Shaping a nanobody against flagellar protein FliL

The target is FliL, a flagellar protein from Alphaproteobacteria, or possibly one domain of it. The binding site combines the target's C-terminal strand with an adjoining helical surface. Every complex described here is a computed model, and every outcome is a prediction, not a measurement.

Target sequence: MSGLLGEEQATPQATLAQPKVYYDLPEMVVNLSSGDKRVQYLKLKVALEAESQTTVEALKPVMPRILDAFQLYLRELRSSDLEGSAGIFRLKEELLRRINTEIQPYKVSRVLFKEIIVQ

Starting nanobody: QVQLVESGGGLVQAGDSLRVSCAGSGFAYEDHVMGWFRQAPGKEREFVASIGFFGGTKYADSVRGRFTISRDNAESMMYLQMNSLKPEDTAVYYCAARLIVEYPNSIYNKFKYWGQGTQVTVSS

Predicted structure:
């Protein structure tokens, strides 16, 4: 062994956008408001896109409270409130607002749906 | 305006591989299930494969094990890798998208957005 190459690994991520961190929420299942005697329910699987693991750690202690309140909100929805891209956008914005209010100064960047079933 | 644009079709021999691509724009890509359908001359359009934002896949039985669907969420691209091609795979292949919301036992799970298609021809 006659020579060592003093080459260190480059860390180009330090000069580029950092990888996003995803945090899966517990599945939410609620009965929807229908106004008649037909029962519909919503099954919702969500992942949060956070900017760092520190944000995820800030979420964990407050998440049960956020989800309880959000499930009450979901129970006021009708299946028609979930139609089209506009319905999906409003749902994402409502959850995002509730989360980011609780974890200031940390911030979740997006709410992403893994599954939405209306049955 | 929503656009789905397929590319990569062509003429190949039985047993060959081919990769087709779909570029999507004008819609919230993260809220859509992406899919491939195909239509042979004189036949009904049929489902080939679908993929959700987080990578959950479904395949038609006729292509399972030979075709692999994938998506690049950062570039709003979808791909279909077709291996071990057979003459019966000859068809126009269509890129399609539907909203993630599912209504089991309902027609609301229809794919709403469609590309113009790309021809795949497999000769023996």
């Amino acid at each position: 062994m006659s020579g060592l190459l003093g080459e260190e690994q480059a860390t180009p991520q330090a000069t580029l956008a950092q990888p996003k961190v995803y945090y899966d929420l517990p599945e939410m299942v609620v009965n929807l408001s229908s106004g008649d005697k037909r029962v519909q329910y919503l099954k919702l699987k969500v992942a949060l896109e956070a900017e760092s693991q520190t944000t995820v750690e800030a979420l964990k202690p407050v998440m049960p409270r956020i989800l309880d309140a959000f499930q009450l909100y979901l129970r006021e929805l009708r299946s028609s409130d979930l139609e089209g891209s506009a319905g999906i956008f409003r749902l994402k914005e409502e959850l995002l607002r509730r989360i980011n209010t609780e974890i200031q100064p940390y911030k979740v960047s997006r709410v992403l749906f893994k599954e939405i079933i209306v049955q | 305006q929503v656009q789905l644009v397929e590319s990569g079709g062509g003429l190949v021999q039985a047993g060959d591989s081919l990769r087709v691509s779909c570029a999507g724009s004008g819609f919230a890509y993260e809220d859509h299930v992406m899919g491939w359908f195909r239509q042979a001359p004189g036949k009904e359009r049929e489902f080939v494969a679908s993929i959700g934002f987080f990578g959950g896949t479904k395949y038609a039985d006729s292509v399972r094990g030979r075709f692999t669907i994938s998506r690049d969420n950062a570039e709003s691209m979808m791909y279909l890798q077709m291996n071990s091609l057979k003459p019966e795979d000859t068809a126009v292949y269509y890129c399609a998208a539907r909203l993630i919301v599912e209504y089991p036992n309902s027609i609301y799970n229809k794919f709403k957005y469609w590309g113009q298609g790309t021809q795949v021809t497999v000769s023996s």

Residues are numbered sequentially along each chain, not by an antibody scheme, and all changes are in the binder. At the start, its CDR1 offers acidic side chains to target Lys92 and Arg110, its CDR2 rests against target Leu112, and its CDR3 runs from the helical surface along the terminal strand.

1. D31S/F54E is likely to be very detrimental to binding relative to the starting design. Binder Asp31 originally forms a salt bridge with target Lys92, while Phe54 covers target Ala47, Leu112 and Lys114. The variant yields no reliable complex, so its contacts are unknown, but losing a charge pair and placing a carboxylate on a nonpolar patch could both be costly.

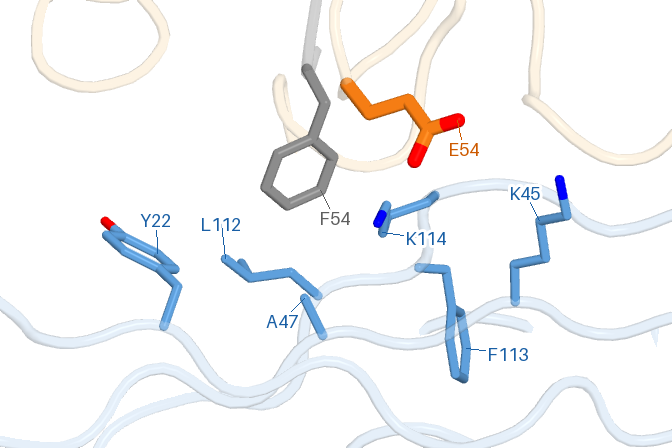
F54E near target Ala47, Leu112 and Lys114, with the old side chain gray, the new one orange and target residues blue. Dashes in these pictures mark polar contacts in a single prediction; a bond that most other predictions lack is treated as absent in the text.

2. With I100V/P104H present, the binder's hold is expected to loosen. The shorter Val100 still meets target Ile116. His104 gains a backbone hydrogen bond to target Val118 but gives up proline's packing against Ile117 and Gln119. Reduced nonpolar contact may outweigh the new bond.

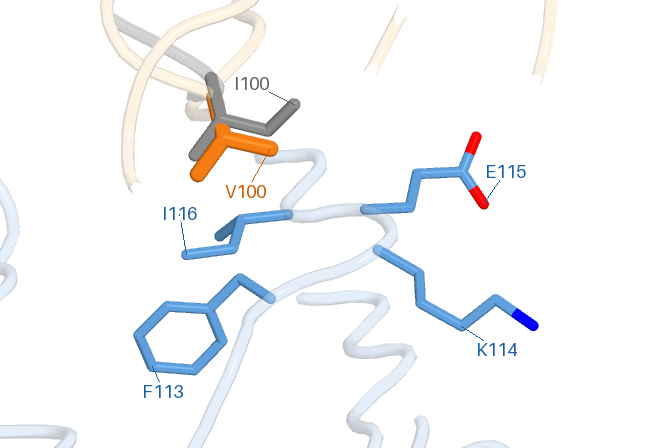
I100V beside target Phe113 and Ile116.

3. Following D31E/V101I, the modelled complex is less stable. Glu31 preserves the salt bridge to target Lys92, while Ile101 keeps target Ile116 and trades Ile88 for Leu82 and Val118. These contacts do not clearly explain the decline.

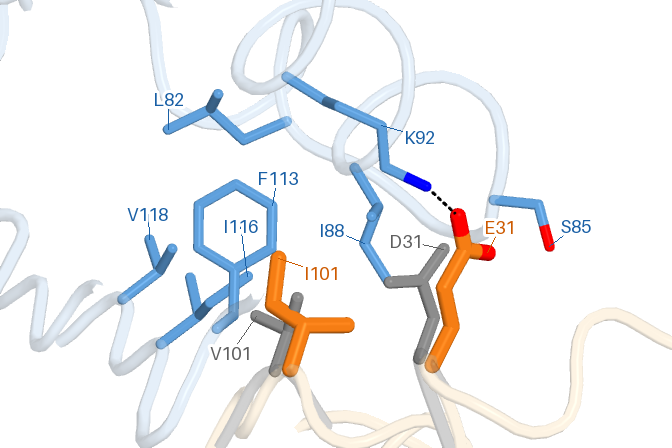
V101I and D31E with target Leu82, Ile88, Lys92 and Ile116.

4. F53Y/Y103F is likely to benefit binding, and both changes carry forward. In CDR2, Tyr53 stays against target Leu112 and adds a hydrogen bond to Arg110. In CDR3, Phe103 extends its packing from target Val118 to Leu82 and Glu83. One hydroxyl is added beside a polar partner and another removed near nonpolar side chains; either may account for the gain.

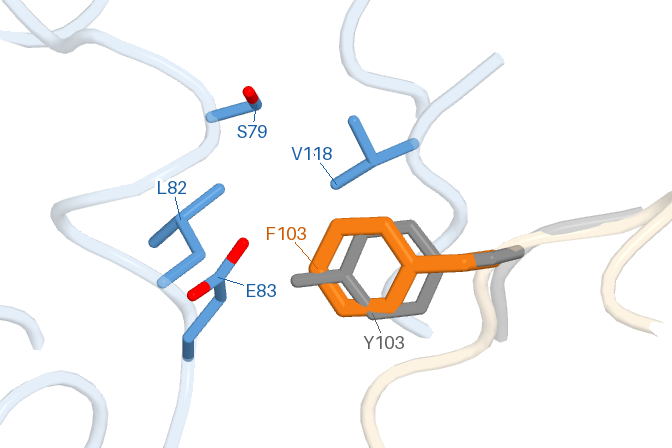
Y103F among target Ser79, Leu82, Glu83 and Val118.

5. Provided G52K/P104V is present, the predicted hold tightens, making this the best design so far. Lys52 only grazes target Lys114, where glycine had no persistent contact. Val104 loses target Ile117 but keeps Gln119 and forms a backbone hydrogen bond with Val118. Unlike proline, valine has an amide hydrogen available for strand pairing, although the same bond did not suffice in variant 2.

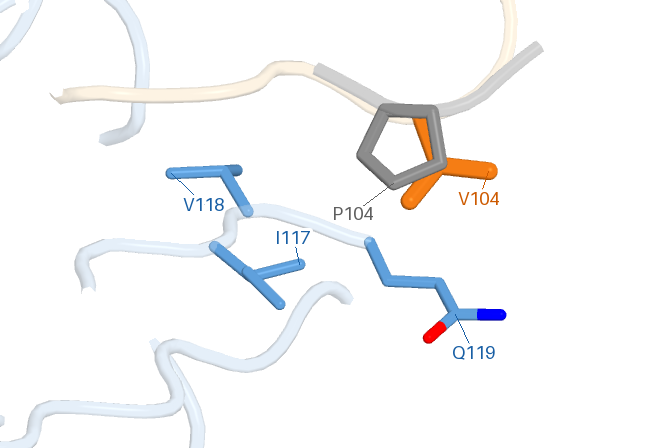
P104V alongside target Ile117, Val118 and Gln119.

6. After I100N/Y113F, the complex is predicted to be less stable than with the best design so far. Binder Ile100 lies against target Phe113 and Ile116; asparagine exchanges that packing for a hydrogen bond to the Phe113 backbone, probably a poor trade on a hydrophobic surface. The binder's own residue 113 loses a faint contact with target Ser85.

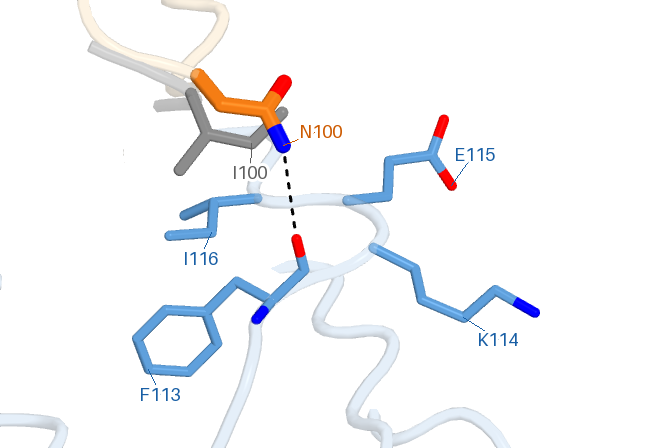
I100N beside target Phe113 and Ile116.

7. E102F/Y108H is likely neutral for binding and is not kept. Phe102 makes the same backbone hydrogen bonds to target Ile116 and Val118 as glutamate, suggesting that the main chain does the work here. His108 loses only a marginal contact with target Glu83.

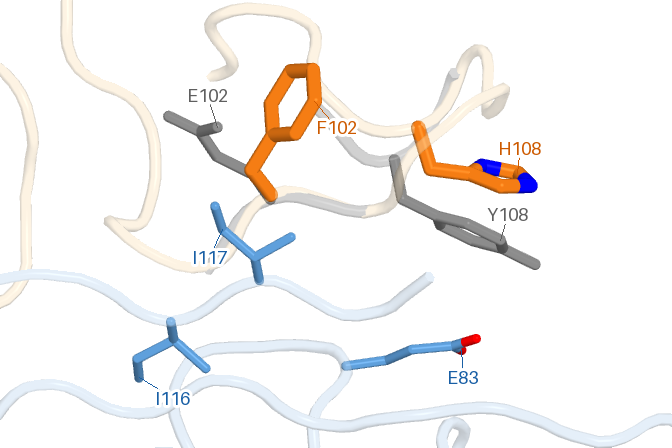
E102F and Y108H with target Glu83, Ile116 and Ile117.

8. With K52Y/V101W, the hold is expected to loosen sharply. Tyr52, like lysine, merely brushes target Lys114. Trp101 adds target Leu82 and Glu83 to valine's partners, Ile88 and Ile116, but binder Phe103 loses Leu82. The bulky indole may be displacing its neighbor.

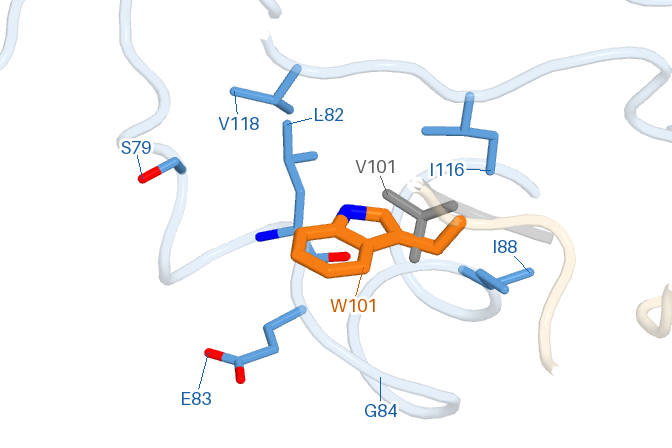
V101W among target Leu82, Glu83, Ile88 and Ile116.

9. Following Y53K/E102Y, the modelled complex is much less stable. Lys53 replaces the hydrogen bond to target Arg110 with a nearby like charge, and binder Phe54 loses target Tyr22 and Ala47. Tyr102 keeps its backbone bonds and adds packing on target Ile117. Since position 102 has already tolerated a ring, repulsion at 53 is the likelier cause.

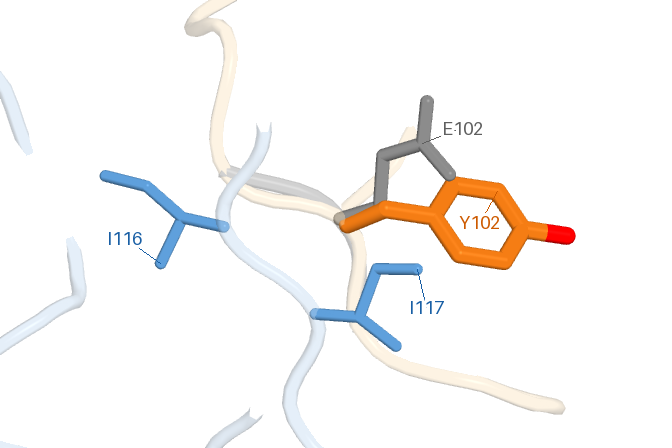
E102Y next to target Ile116 and Ile117.

10. Y53H/F54Y is likely detrimental relative to the best design so far. His53 keeps target Leu112 but loses the hydrogen bond to Arg110. Tyr54 retains phenylalanine's packing and gains a hydrogen bond to target Asp24, which seems insufficient compensation. Binder Glu30 also slips off target Leu112.

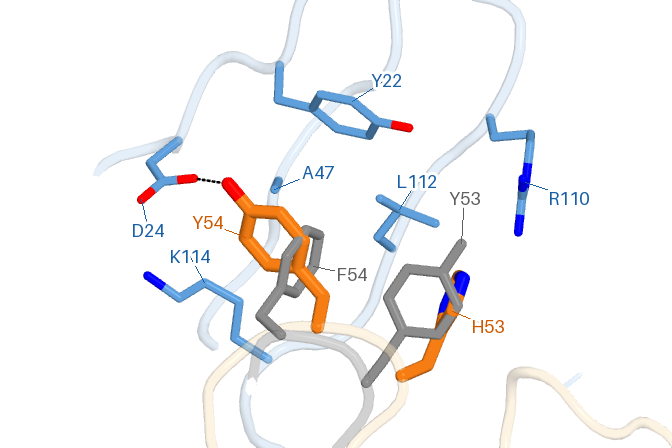
F54Y and Y53H with target Tyr22, Asp24, Arg110 and Leu112.

11. Provided D31F/H32F is present, the predicted hold loosens greatly. Phe31 spreads across target Ile88, Phe89, Lys92 and Phe113 but cannot form aspartate's salt bridge. Phe32, like histidine, scarcely reaches target Ser85. Broader packing appears to be no substitute for the charge pair.

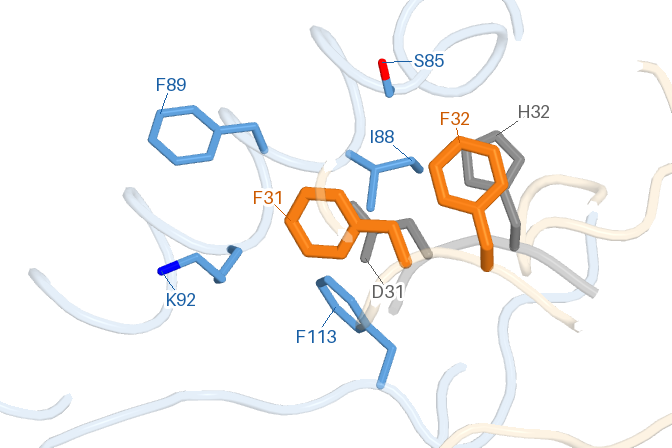
D31F and H32F with target Ser85, Ile88, Phe89 and Lys92.

12. After V101F/Y113E, the computed stability falls. Phe101 adds target Leu82 and Val118, but binder Leu99 loses target Ile88 and binder Phe103 loses Leu82, again suggesting crowding. Glu113 gives up tyrosine's glancing contact with target Ser85.

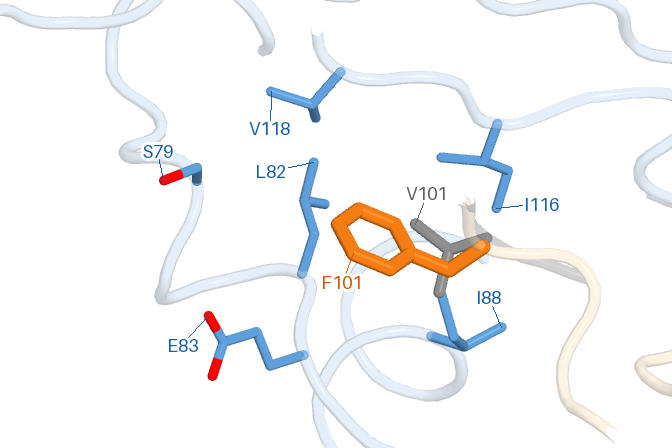
V101F among target Leu82, Ile88, Ile116 and Val118.

13. D31F/V101P is likely to harm binding severely. No trustworthy pose emerges, so any explanation is tentative. The variant removes the acidic partner of target Lys92, and proline could distort CDR3 just before it pairs with the target strand.

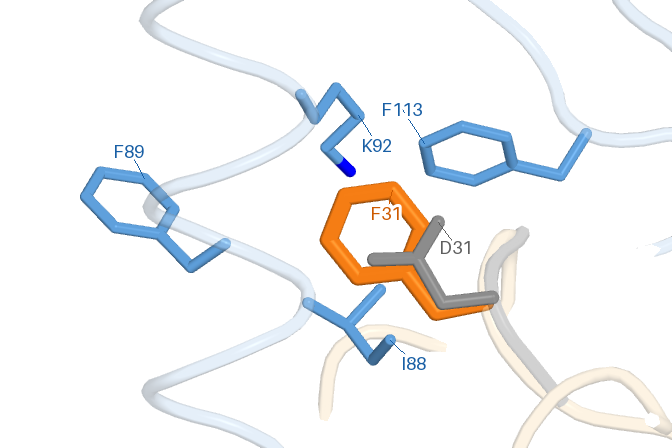
D31F near target Ile88, Phe89 and Lys92, with the variant laid onto the earlier design's pose.

14. With V101Y/Y113G, the hold is predicted to loosen. Tyr101 keeps target Ile88 and Ile116 and adds a hydrogen bond to the backbone of Gly84, while Gly113 loses the light contact with target Ser85. The contacts offer no clear cause, though every larger residue at 101 has accompanied a decline.

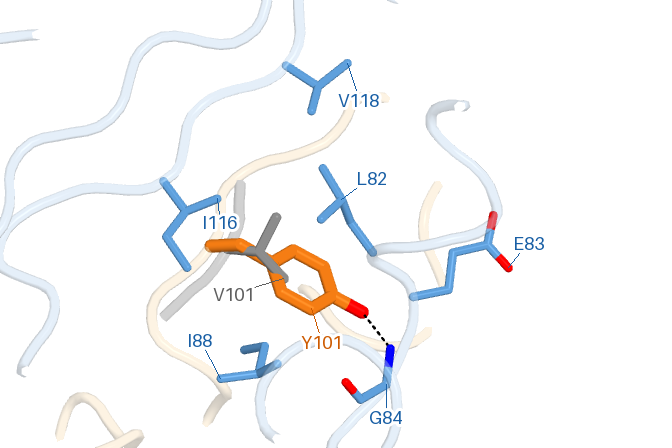
V101Y with target Gly84, Ile88 and Ile116.

15. Following H32Y/Y53D, the modelled complex is far less stable. Tyr32 meets target Ser85 more fully than histidine does, and Asp53 turns the hydrogen bond with target Arg110 into a salt bridge. However, position 53 and binder Glu30 both lose target Leu112, and binder Ile100 loses target Ile116. Charge complementarity apparently does not repay the lost packing.

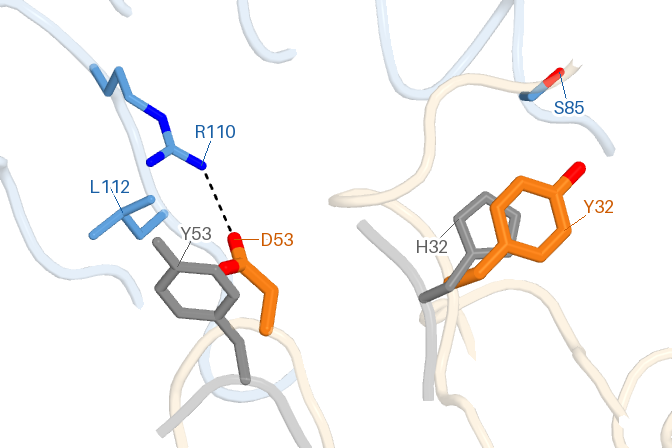
Y53D and H32Y with target Ser85, Arg110 and Leu112.

16. D31W/F54L is likely to be highly detrimental. Trp31 lies on target Ile88 and Phe89, but neither it nor binder Glu30 now forms a salt bridge with target Lys92. Leu54 keeps target Leu112 and Lys114 yet misses Tyr22 and Ala47, which the ring reaches. Both losses plausibly contribute.

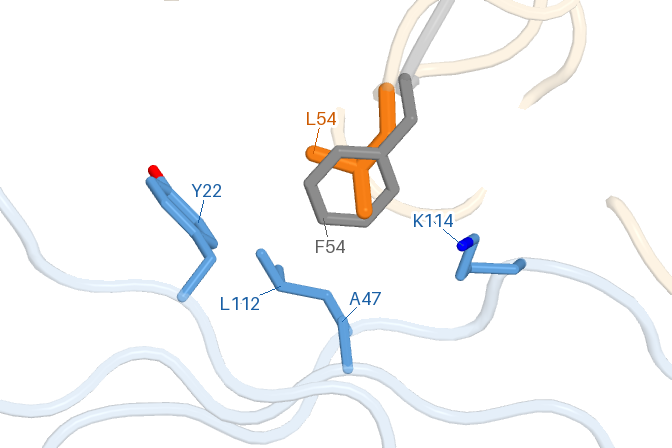
F54L with target Tyr22, Ala47, Leu112 and Lys114.

17. With D31G/Y53W present, the predicted hold loosens markedly. Gly31 abandons target Ile88 and Lys92, while Trp53 keeps target Leu112 without the hydrogen bond to Arg110. Two polar anchors disappear together, and their separate costs are unresolved.

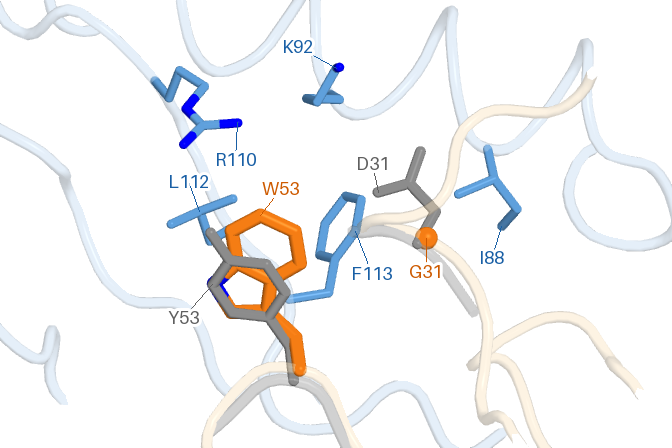
Y53W and D31G with target Ile88, Lys92, Arg110 and Leu112.

The best design overall is variant 5, carrying G52K/F53Y/Y103F/P104V. Its interface is modelled with confidence, and it is predicted to bind far better than the starting nanobody.

Final sequence: QVQLVESGGGLVQAGDSLRVSCAGSGFAYEDHVMGWFRQAPGKEREFVASIKYFGGTKYADSVRGRFTISRDNAESMMYLQMNSLKPEDTAVYYCAARLIVEFVNSIYNKFKYWGQGTQVTVSS

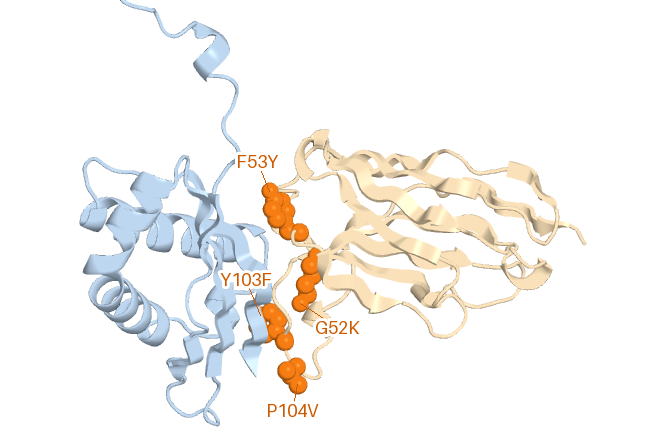
The final complex, with the target pale blue, the binder pale orange and the changed side chains as orange spheres.

Because all changes come in pairs, preferences at single positions remain inferences. In CDR1, the predictions favor acids facing target Lys92, supplied by Glu30 and Asp31; every variant lacking an acid at 31 fares much worse. In CDR2, they favor Tyr53, which both covers target Leu112 and hydrogen-bonds to Arg110, and Phe54, whose ring spans target Tyr22, Ala47, Leu112 and Lys114.

In CDR3, the favored arrangement places aliphatic Leu99, Ile100 and Val101 against the surface around target Ile88 and Ile116, with Phe103 on target Leu82 and Val118. The backbones of binder residues 102 and 104 pair with the terminal strand, with valine favored at 104 and some side-chain freedom at 102. The predictions discourage extra bulk or proline at 101, a charge at 53, and giving up nonpolar packing to gain an isolated polar bond.